# Editing a minibinder against a NifU-domain protein

The target is the NIF system FeS cluster assembly NifU N-terminal domain-containing protein from Rhodospirillaceae.

Target sequence: MPDNFYHEKIIKFARSSRLRIPIENPIYTAKVSNPLCGDRVTIDFAIEENIIKTIGLNVRACALCEAASEVLAVQSVGCEPKDLVSIYESLKTYLSGTQKFIPWDDLTMFEPVRAVTARHDCVLLPFAAANKAFQ

Starting minibinder sequence: DEELEEELKEYLSDHEFEMARKIARELKEADKKSPEEKKKVQEKTRKRIKLMYGPKMEKLFLLELKKVGLSPSSKKAFLEALEENRKKFNQ

The predicted pose of the binder on its target:
């Protein structure tokens, strides 16, 4: 059970997130942090006709947060900003165990995290950043 | 120890390594402070370990504990925080 926490897909996505770079002079951007563990996520968006086209990332965080940031970067392209509000709320209910379904299939990689309440915020942090970027 | 550290790099981020080292060093520095300040750092450490806990992180914390000469009370606080979270994690 504990070893499923850092399974192969999470590690692959975490590594992919590290290859992403910030957008130069972004209009839609936010930085969020957890001051206790020091996790920080900066996310940038480029939008055309209310559709997300490009993502910038700068993540300094645990591997779970890195992986979650990459899922966001991959699956948000082609979405509208309001869809990120919906997926954030769905992720909260998915992690809490009150819902078994989540629209973004890649987020199911975090099923082992559902039992570890203290680590839910690691997975949620990039989604909080994304929603803040459009406020 | 070097073999375990290399294994952990396959799973943990550079940030997780940096934080484990920072936590251990802050506890060591707190051994030089007033009893009240030392307890505040110990409580902050308990909160941090809870937020970061997992079996791989526990192994990293134990490695960093070995490297740092902590006072008996700080070492006890560190180990108690790990045990508390280990019990919850295995439930």
């Amino acid at each position: 059970m504990p070893d499923n926490f850092y399974h192969e897909k999470i590690i692959k996505f975490a590594r992919s997130s590290r290859l992403r770079i910030p957008i130069e002079n972004p209009i839609y951007t936010a930085k969020v942090s957890n001051p206790l563990c020091g996790d920080r996520v900066t996310i940038d968006f480029a939008i055309e006709e209310n559709i997300i086209k490009t993502i910038g990332l700068n993540v300094r965080a645990c591997a779970l947060c890195e992986a979650a940031s990459e899922v966001l970067a991959v699956q948000s392209v082609g979405c509208e900003p309001k869809d990120l509000v919906s997926i954030y709320e769905s992720l909260k209910t998915y992690l809490s165990g009150t819902q078994k379904f989540i629209p973004w299939d890649d987020l199911t990689m975090f099923e082992p995290v559902r039992a570890v309440t203290a680590r839910h915020d690691c997975v949620l942090l990039p989604f909080a950043a994304a929603n803040k970027a459009f406020q | 120890d070097e073999e375990l550290e290399e294994e952990l790099k396959e799973y943990l981020s550079d940030h997780e390594f940096e934080m484990a080292r920072k936590i251990a060093r802050e506890l060591k520095e707190a051994d030089k402070k007033s009893p009240e300040e030392k307890k505040k750092v110990q409580e902050k450490t308990r909160k941090r370990i809870k937020l970061m806990y997992g079996p791989k992180m526990e192994k990293l914390f134990l490695l960093e504990l070995k490297k740092v000469g902590l006072s008996p009370s700080s070492k006890k606080a560190f180990l108690e925080a790990l045990e508390e979270n280990r019990k919850k994690f295995n439930q």

Every structure here is a computed model of target and binder, and every binding outcome is a prediction rather than a measurement.

## 1. E10N

Problem: What happens when E10N replaces an acid with a shorter, neutral amide in helix 1 of the starting binder?

Solution: The edit is predicted to be very helpful, and this variant becomes the current lead. Both residues hydrogen-bond through their backbone to target R15, while binder E16 loses its hydrogen bond to target Y6. These contacts do not explain the gain.

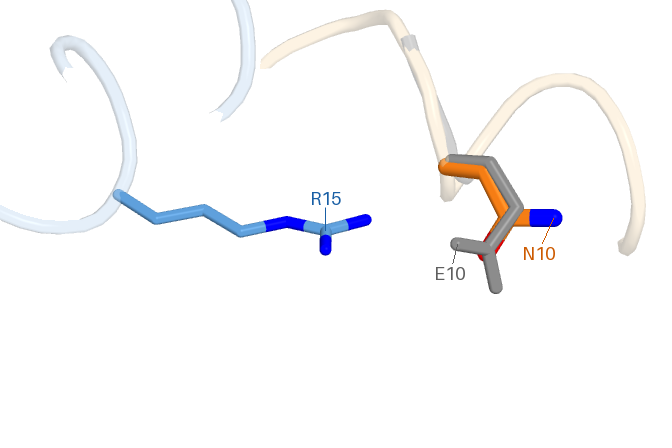
E10N is shown near target R15, with the old side chain gray, the new one orange and target residues blue. The close-ups each come from a single predicted structure, whose polar contacts are dashed; the description keeps to bonds found in a majority of the models.

## 2. S13Q+K50V+F89W

Problem: How does the current lead respond to S13Q+K50V+F89W, which alters a loop, helix 3 and helix 5?

Solution: The combination is computed to be strongly unfavorable and yields no reliable pose. In the current lead, S13 hydrogen-bonds to the backbone of target A61, while K50 and F89 rest against target A118 and V116, respectively. Larger side chains at 13 or 89 may crowd the interface, but no edit is isolated.

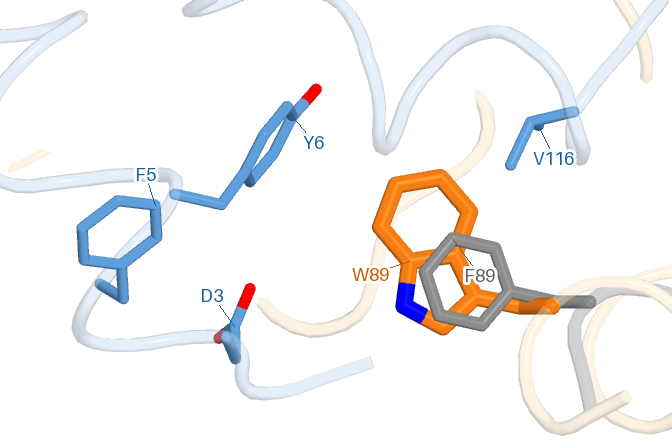
F89W appears with target D3, F5, Y6 and V116.

## 3. L12F+H15Q+K56G

Problem: What should we expect from L12F+H15Q+K56G, in a binder loop, helix 2 and helix 4?

Solution: Together they are predicted to be very harmful, leaving the binder's placement uncertain. Binder L12 and K56 normally lie against target Y6. Binder H15 fits against target G38, R60 and A61 and hydrogen-bonds to D39 and the C37 backbone. Glutamine may not reproduce that ring's fit, though the bulkier phenylalanine or helix-weakening glycine could also be responsible.

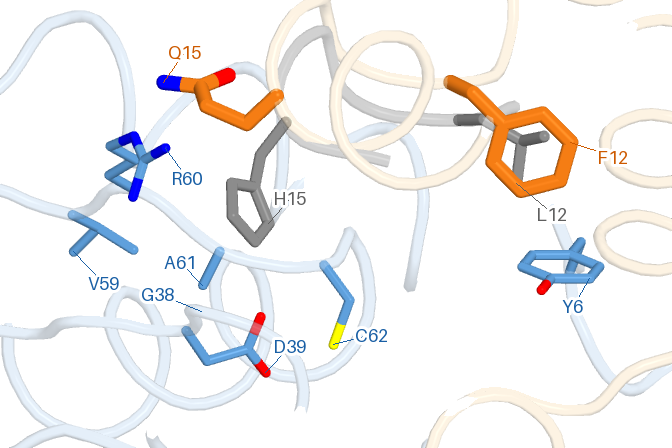
H15Q and L12F are laid onto the current lead's pose near target Y6, G38, D39, R60 and A61.

## 4. N10E+K50Y+F89Y

Problem: Suppose N10E+K50Y+F89Y restores the original glutamate and puts tyrosines in helices 3 and 5. Which way does the prediction move?

Solution: This variant is computed to be unfavorable. E10 adds a salt bridge to target R15, and Y50 still meets target A118. Y89 keeps target V116, reaches F5 and hydrogen-bonds to the P2 backbone. Target Y6 regains its bond to binder E16 but loses binder K56. Undoing the first edit plausibly outweighs the added contacts.

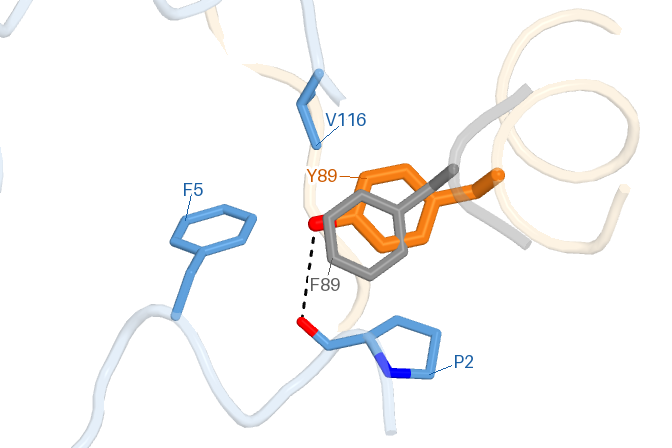
F89Y is drawn beside target P2, F5 and V116.

## 5. L51Q

Problem: L51Q exchanges a nonpolar side chain in helix 3 for a polar one of similar size. What follows?

Solution: The exchange is predicted to be highly harmful, and no dependable pose emerges. Binder L51 leans on target L36, with its backbone hydrogen-bonded to target R119. An amide is costly to strip of water and may suit that leucine neighbor poorly.

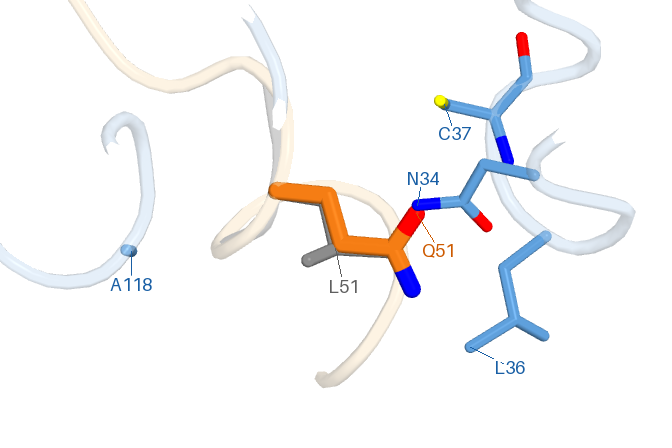
L51Q is overlaid on the current lead's pose with target N34, L36, C37 and A118.

## 6. S13I+K50D+P55V

Problem: How does the binder fare with S13I+K50D+P55V, which edits a loop, reverses a charge in helix 3 and removes a proline from helix 4?

Solution: The set is computed to be very unfavorable, with no convincing arrangement of the complex. Isoleucine lacks the hydroxyl that S13 offers the backbone of target A61, and aspartate is shorter than the lysine that reaches target A118. Binder P55 has no consistent target contact but may shape the fold. Any of these edits could contribute.

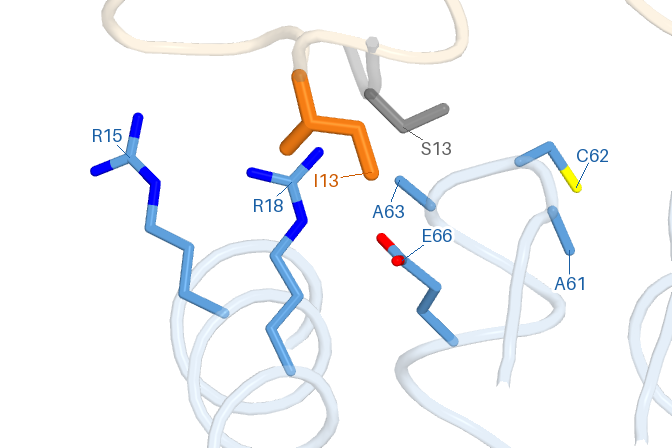
S13I is shown among target R15, R18, A61, C62, A63 and E66.

## 7. H15Y+R48Y+K56R

Problem: What comes of H15Y+R48Y+K56R, spread over binder helices 2, 3 and 4?

Solution: A strongly harmful effect is predicted, and the pose is unresolved. The edits replace H15 beside target C37 through D39, R48 at target L36 and K56 at target Y6. Tyrosine may be too large for the histidine's site, or unable to copy the arginine's hydrogen bond to the L36 backbone.

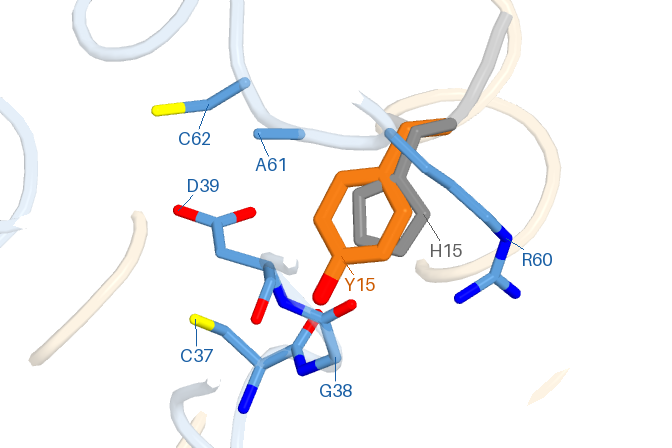
H15Y is placed on the current lead's pose beside target C37, G38, D39, R60 and A61.

## 8. K47V

Problem: Does it matter if K47V puts a short, branched side chain in helix 3?

Solution: It does: the edit is computed to be strongly unfavorable. Lysine and valine both merely graze target L36, but neighboring binder R48 stops nestling against that leucine. Valine is a poor helix former, so the cost may come indirectly from disturbing this helix.

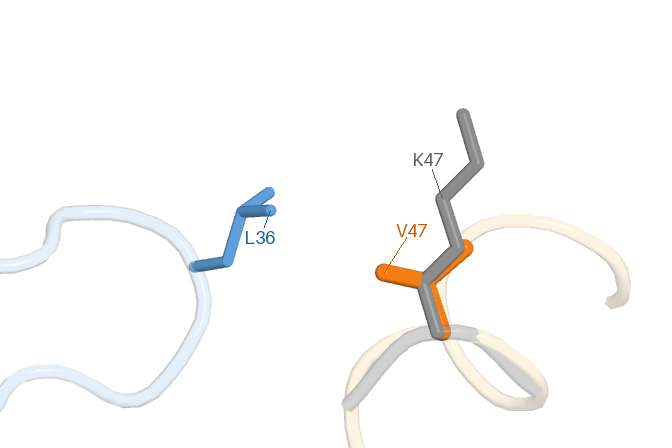
K47V appears next to target L36.

## 9. F89I

Problem: F89I keeps a hydrophobic residue in helix 5 but removes its ring. What is the result?

Solution: Isoleucine is predicted to be very harmful here. Position 89 trades target V116 for target P2, which binder P55 now also touches. The aromatic ring's reach toward V116 seems to supply something that hydrophobicity alone does not.

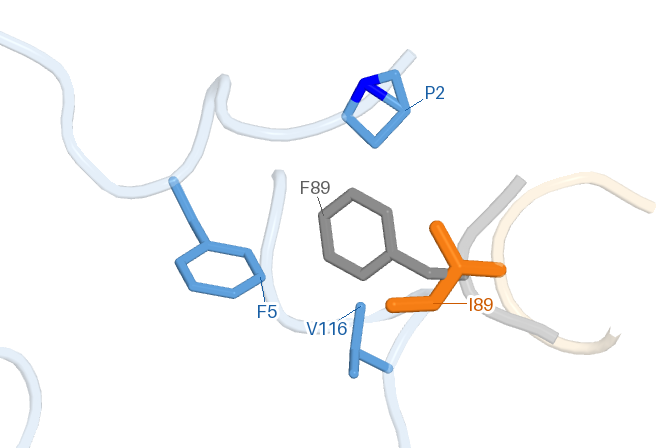
F89I is displayed with target P2, F5 and V116.

## 10. M19I+K50L+L51K

Problem: Where does M19I+K50L+L51K, in helices 2 and 3, leave the design?

Solution: The variant is computed to be highly unfavorable. K51 preserves the contacts with target L36 and R119 and adds a salt bridge to target D121. However, I19 only brushes target C37, and L50 only skims target A118 and R119. Binder Y11 and K56 also lose target Y6, and binder E16 loses its bond to the target A63 backbone. The new charge pair apparently cannot offset such widespread loosening.

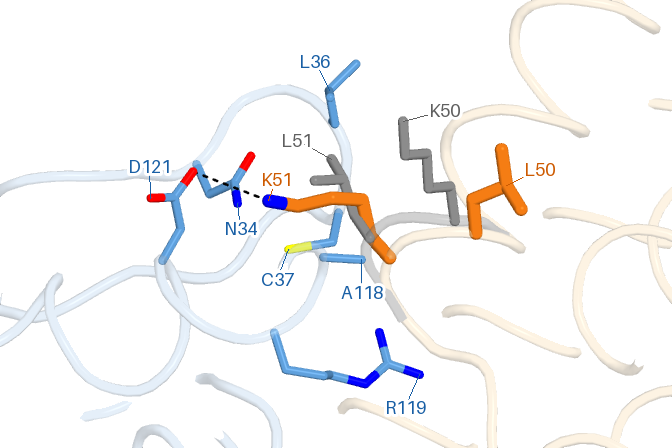
L51K and K50L are shown with target L36, C37, A118, R119 and D121.

## 11. M52D

Problem: What if M52D swaps a long, nonpolar side chain in helix 3 for a short acid?

Solution: The swap is predicted to be severely harmful. M52 lies against target C37 and makes a backbone hydrogen bond to target R119, whereas D52 scarcely reaches either. Binder L51 also loses its bond to R119, and binder R48 its packing against target L36. A carboxylate probably fills the methionine's space poorly, unsettling its neighbors.

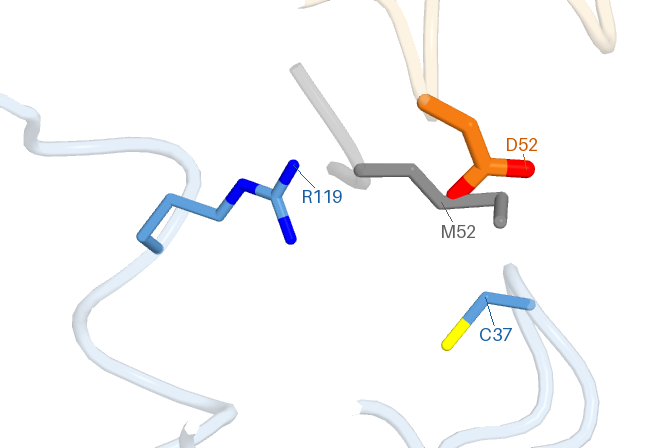
M52D is drawn with target C37 and R119.

## 12. M19Q+L51A+G54D

Problem: M19Q+L51A+G54D adds an amide to helix 2, trims a side chain in helix 3 and puts an acid in the following loop. How does it fare?

Solution: The combination is computed to be favorable, and all three edits join E10N in the current lead. Q19 keeps contact with target C37 and A51 with target L36, although hydrogen bonds from position 51 to target R119 and from binder R48 to the L36 backbone disappear. Where G54 hardly met R119, D54 forms a salt bridge with it, sits against target F5 and Y6, and hydrogen-bonds to Y6. These contacts could explain the gain, but the edits are not tested separately.

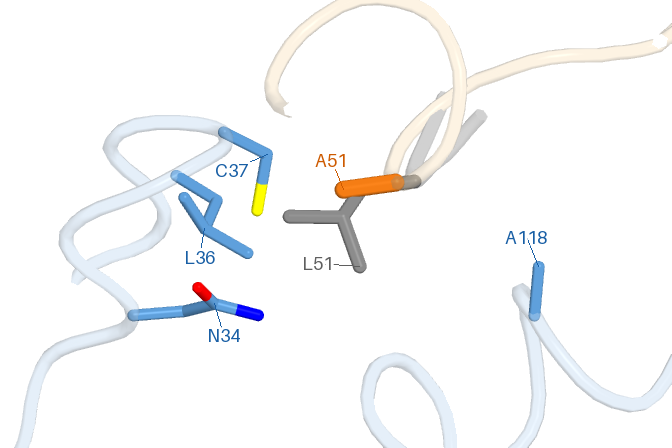
L51A appears among target N34, L36, C37 and A118.

## 13. K56E

Problem: How does the new current lead take K56E, a charge reversal in helix 4?

Solution: The reversal is predicted to be harmful. Either side chain rests on target Y6, so the contacts offer no explanation. Repulsion from nearby binder D54 is one possibility.

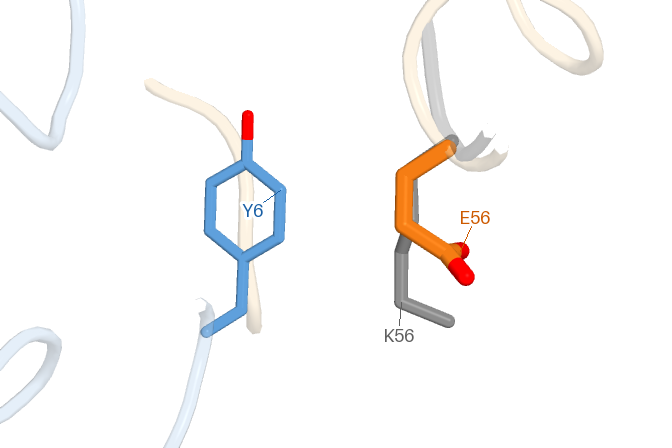
K56E is shown beside target Y6.

## 14. A51Q

Problem: What does glutamine do in this changed setting, introduced into helix 3 as A51Q?

Solution: Its effect is computed to be unfavorable, though this time a pose holds. Q51 retains target L36, adds target C37 and hydrogen-bonds to the backbone of target A118. Glutamine has now trailed both leucine and alanine, suggesting that extra contacts do not repay the cost of burying its amide.

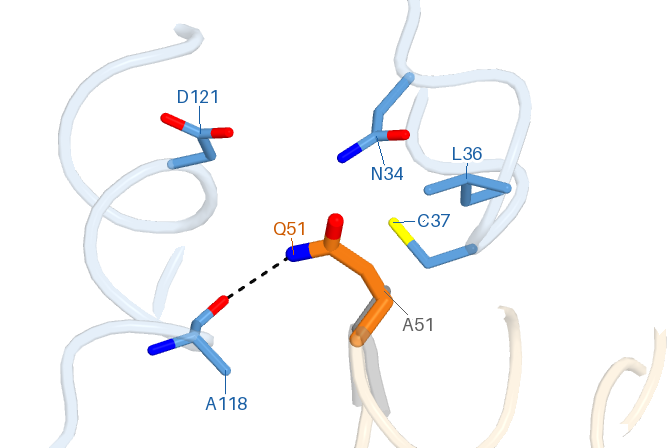
A51Q is drawn with target N34, L36, C37, A118 and D121.

## 15. A51Q+D54S+K56E

Problem: What happens when the previous two edits accompany a loop serine in A51Q+D54S+K56E?

Solution: This variant is predicted to be harmful. Q51 touches target N34, L36 and C37 and hydrogen-bonds with target A118 and R119, while E56 stays on target Y6. S54 keeps the aspartate's contacts with target F5 and Y6 but lacks the salt bridge to R119. Since the other edits are each unfavorable alone, we cannot tell what that bridge is worth.

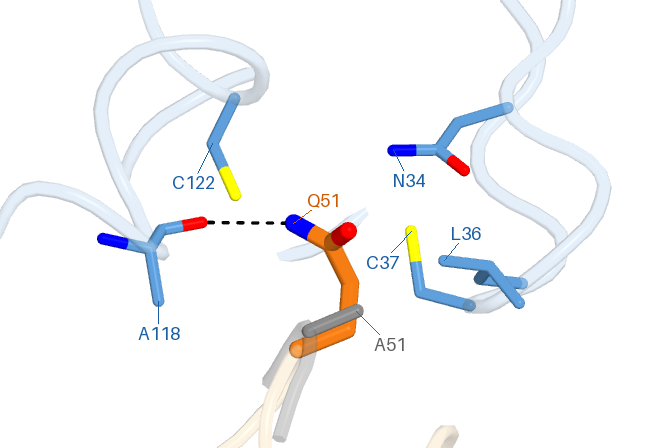
A51Q is pictured with target N34, L36, C37, A118 and C122.

## 16. S13T+R48F+M52E

Problem: How does S13T+R48F+M52E, with one edit in a loop and two in helix 3, compare with the current lead?

Solution: It is computed to be far less favorable, without a trustworthy pose. Threonine adds a methyl group near target A61, phenylalanine replaces the arginine against target L36, and glutamate replaces the methionine against target C37. The acid at 52 echoes M52D, making it a plausible but unproven cause.

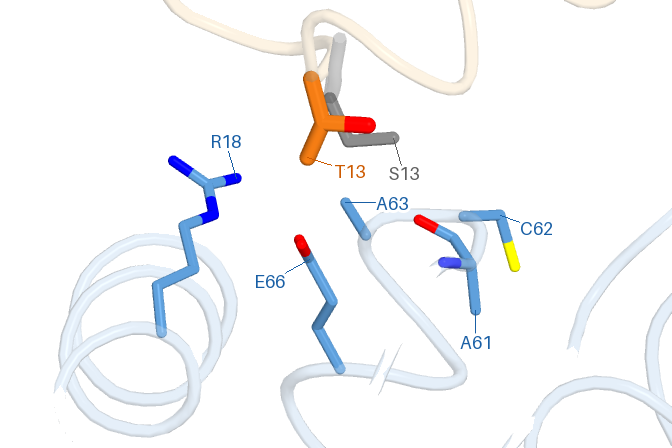
S13T is superimposed on the current lead's pose near target R18, A61, C62, A63 and E66.

## 17. N10E+S13T+K56I

Problem: What do you expect of N10E+S13T+K56I, in helix 1, the adjoining loop and helix 4?

Solution: These edits are predicted to be very harmful, and the binder cannot be placed reliably. They alter the residues meeting target R15, A61 and Y6, respectively. Reverting position 10 probably contributes. Every variant replacing binder S13 lacks a clear pose, but each carries other edits too.

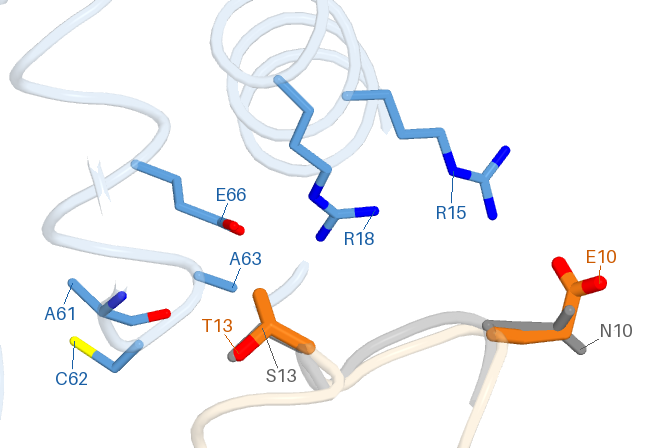
S13T and N10E are laid onto the current lead's pose with target R15, R18, A61 and A63.

## 18. E26D

Problem: E26D shortens an acid in helix 2 by one carbon. Does the prediction change?

Solution: Yes, the edit is computed to be unfavorable. Neither residue keeps in touch with the target, so contacts do not account for it. Aspartate's weaker preference for helices may destabilize the binder.

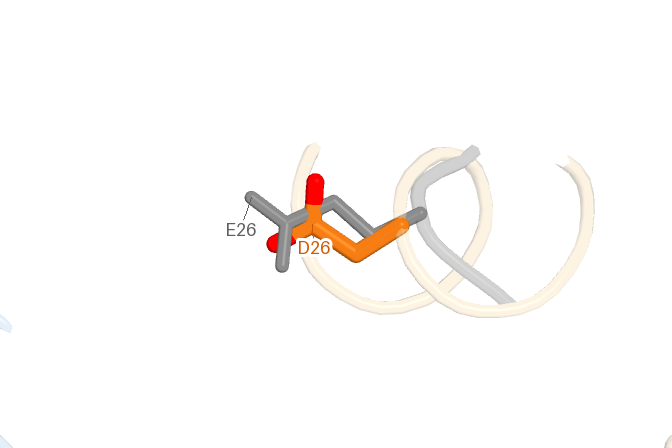
E26D is shown with no target residue close enough to draw.

## 19. Y11Q+D54P+F89L

Problem: What results from Y11Q+D54P+F89L, in helix 1, a loop and helix 5?

Solution: The trio is predicted to be strongly harmful, giving no settled pose. It removes the ring of Y11 from target Y6 and I11, and that of F89 from target P2 and V116. Proline also cannot supply the polar bonds D54 makes with target Y6 and R119. Each loss could matter.

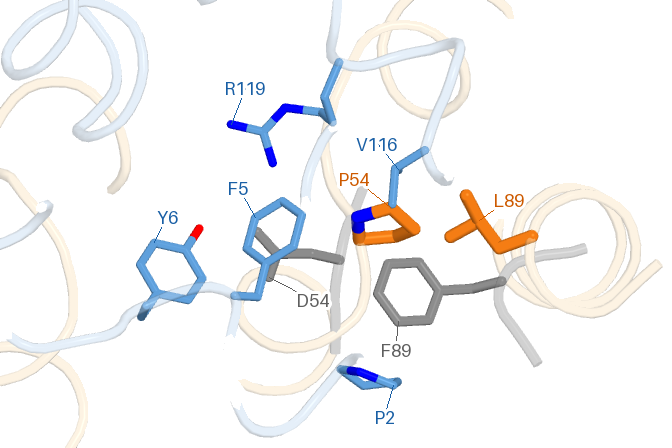
D54P and F89L are overlaid on the current lead's pose with target P2, F5, Y6, V116 and R119.

## What this target wants from a binder

The best design is variant 12, carrying E10N+M19Q+L51A+G54D. It is computed to be far more favorable than the start, with a confidently modeled interface.

Final sequence: DEELEEELKNYLSDHEFEQARKIARELKEADKKSPEEKKKVQEKTRKRIKAMYDPKMEKLFLLELKKVGLSPSSKKAFLEALEENRKKFNQ

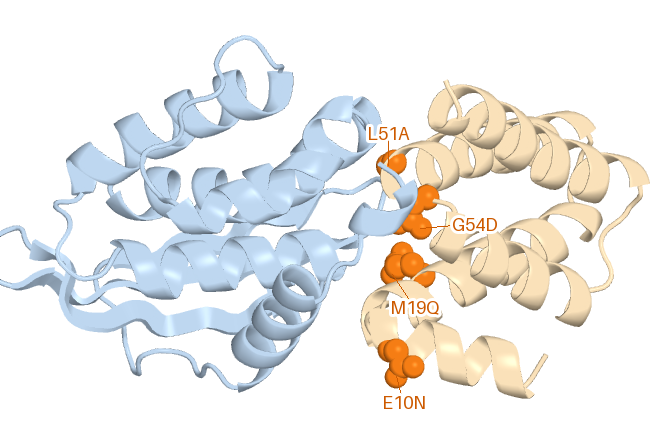
The whole final complex shows the target in pale blue, the binder in pale orange and side chains that differ from the start as orange spheres.

Along the target's C37 to D39 and R60 to A63 stretches, the predictions favor polar binder residues: a small hydroxyl at S13, a hydrogen-bonding ring at H15 and an acid at E16 that also pairs with target R119. None of these is edited alone, so their individual importance is inferred. Near target R15, asparagine is preferred to glutamate at binder position 10.

Around target L36 and C37, the favored design presents R48, a small nonpolar A51, a long nonpolar M52 and a neutral Q19. It surrounds target Y6 with an aromatic Y11, a nonpolar L12, a basic K56 and an acidic D54, which also bridges to target R119. Binder F89 supplies a ring against target P2 and V116.

The predictions argue against acids at binder positions 52 and 56, glutamine at 51 and isoleucine at 89. They also disfavor the weaker helix formers tried at 26 and 47, despite little or no target contact there. They tend to favor preserving the existing fit, since an added hydrogen bond or salt bridge does not by itself ensure better predicted binding.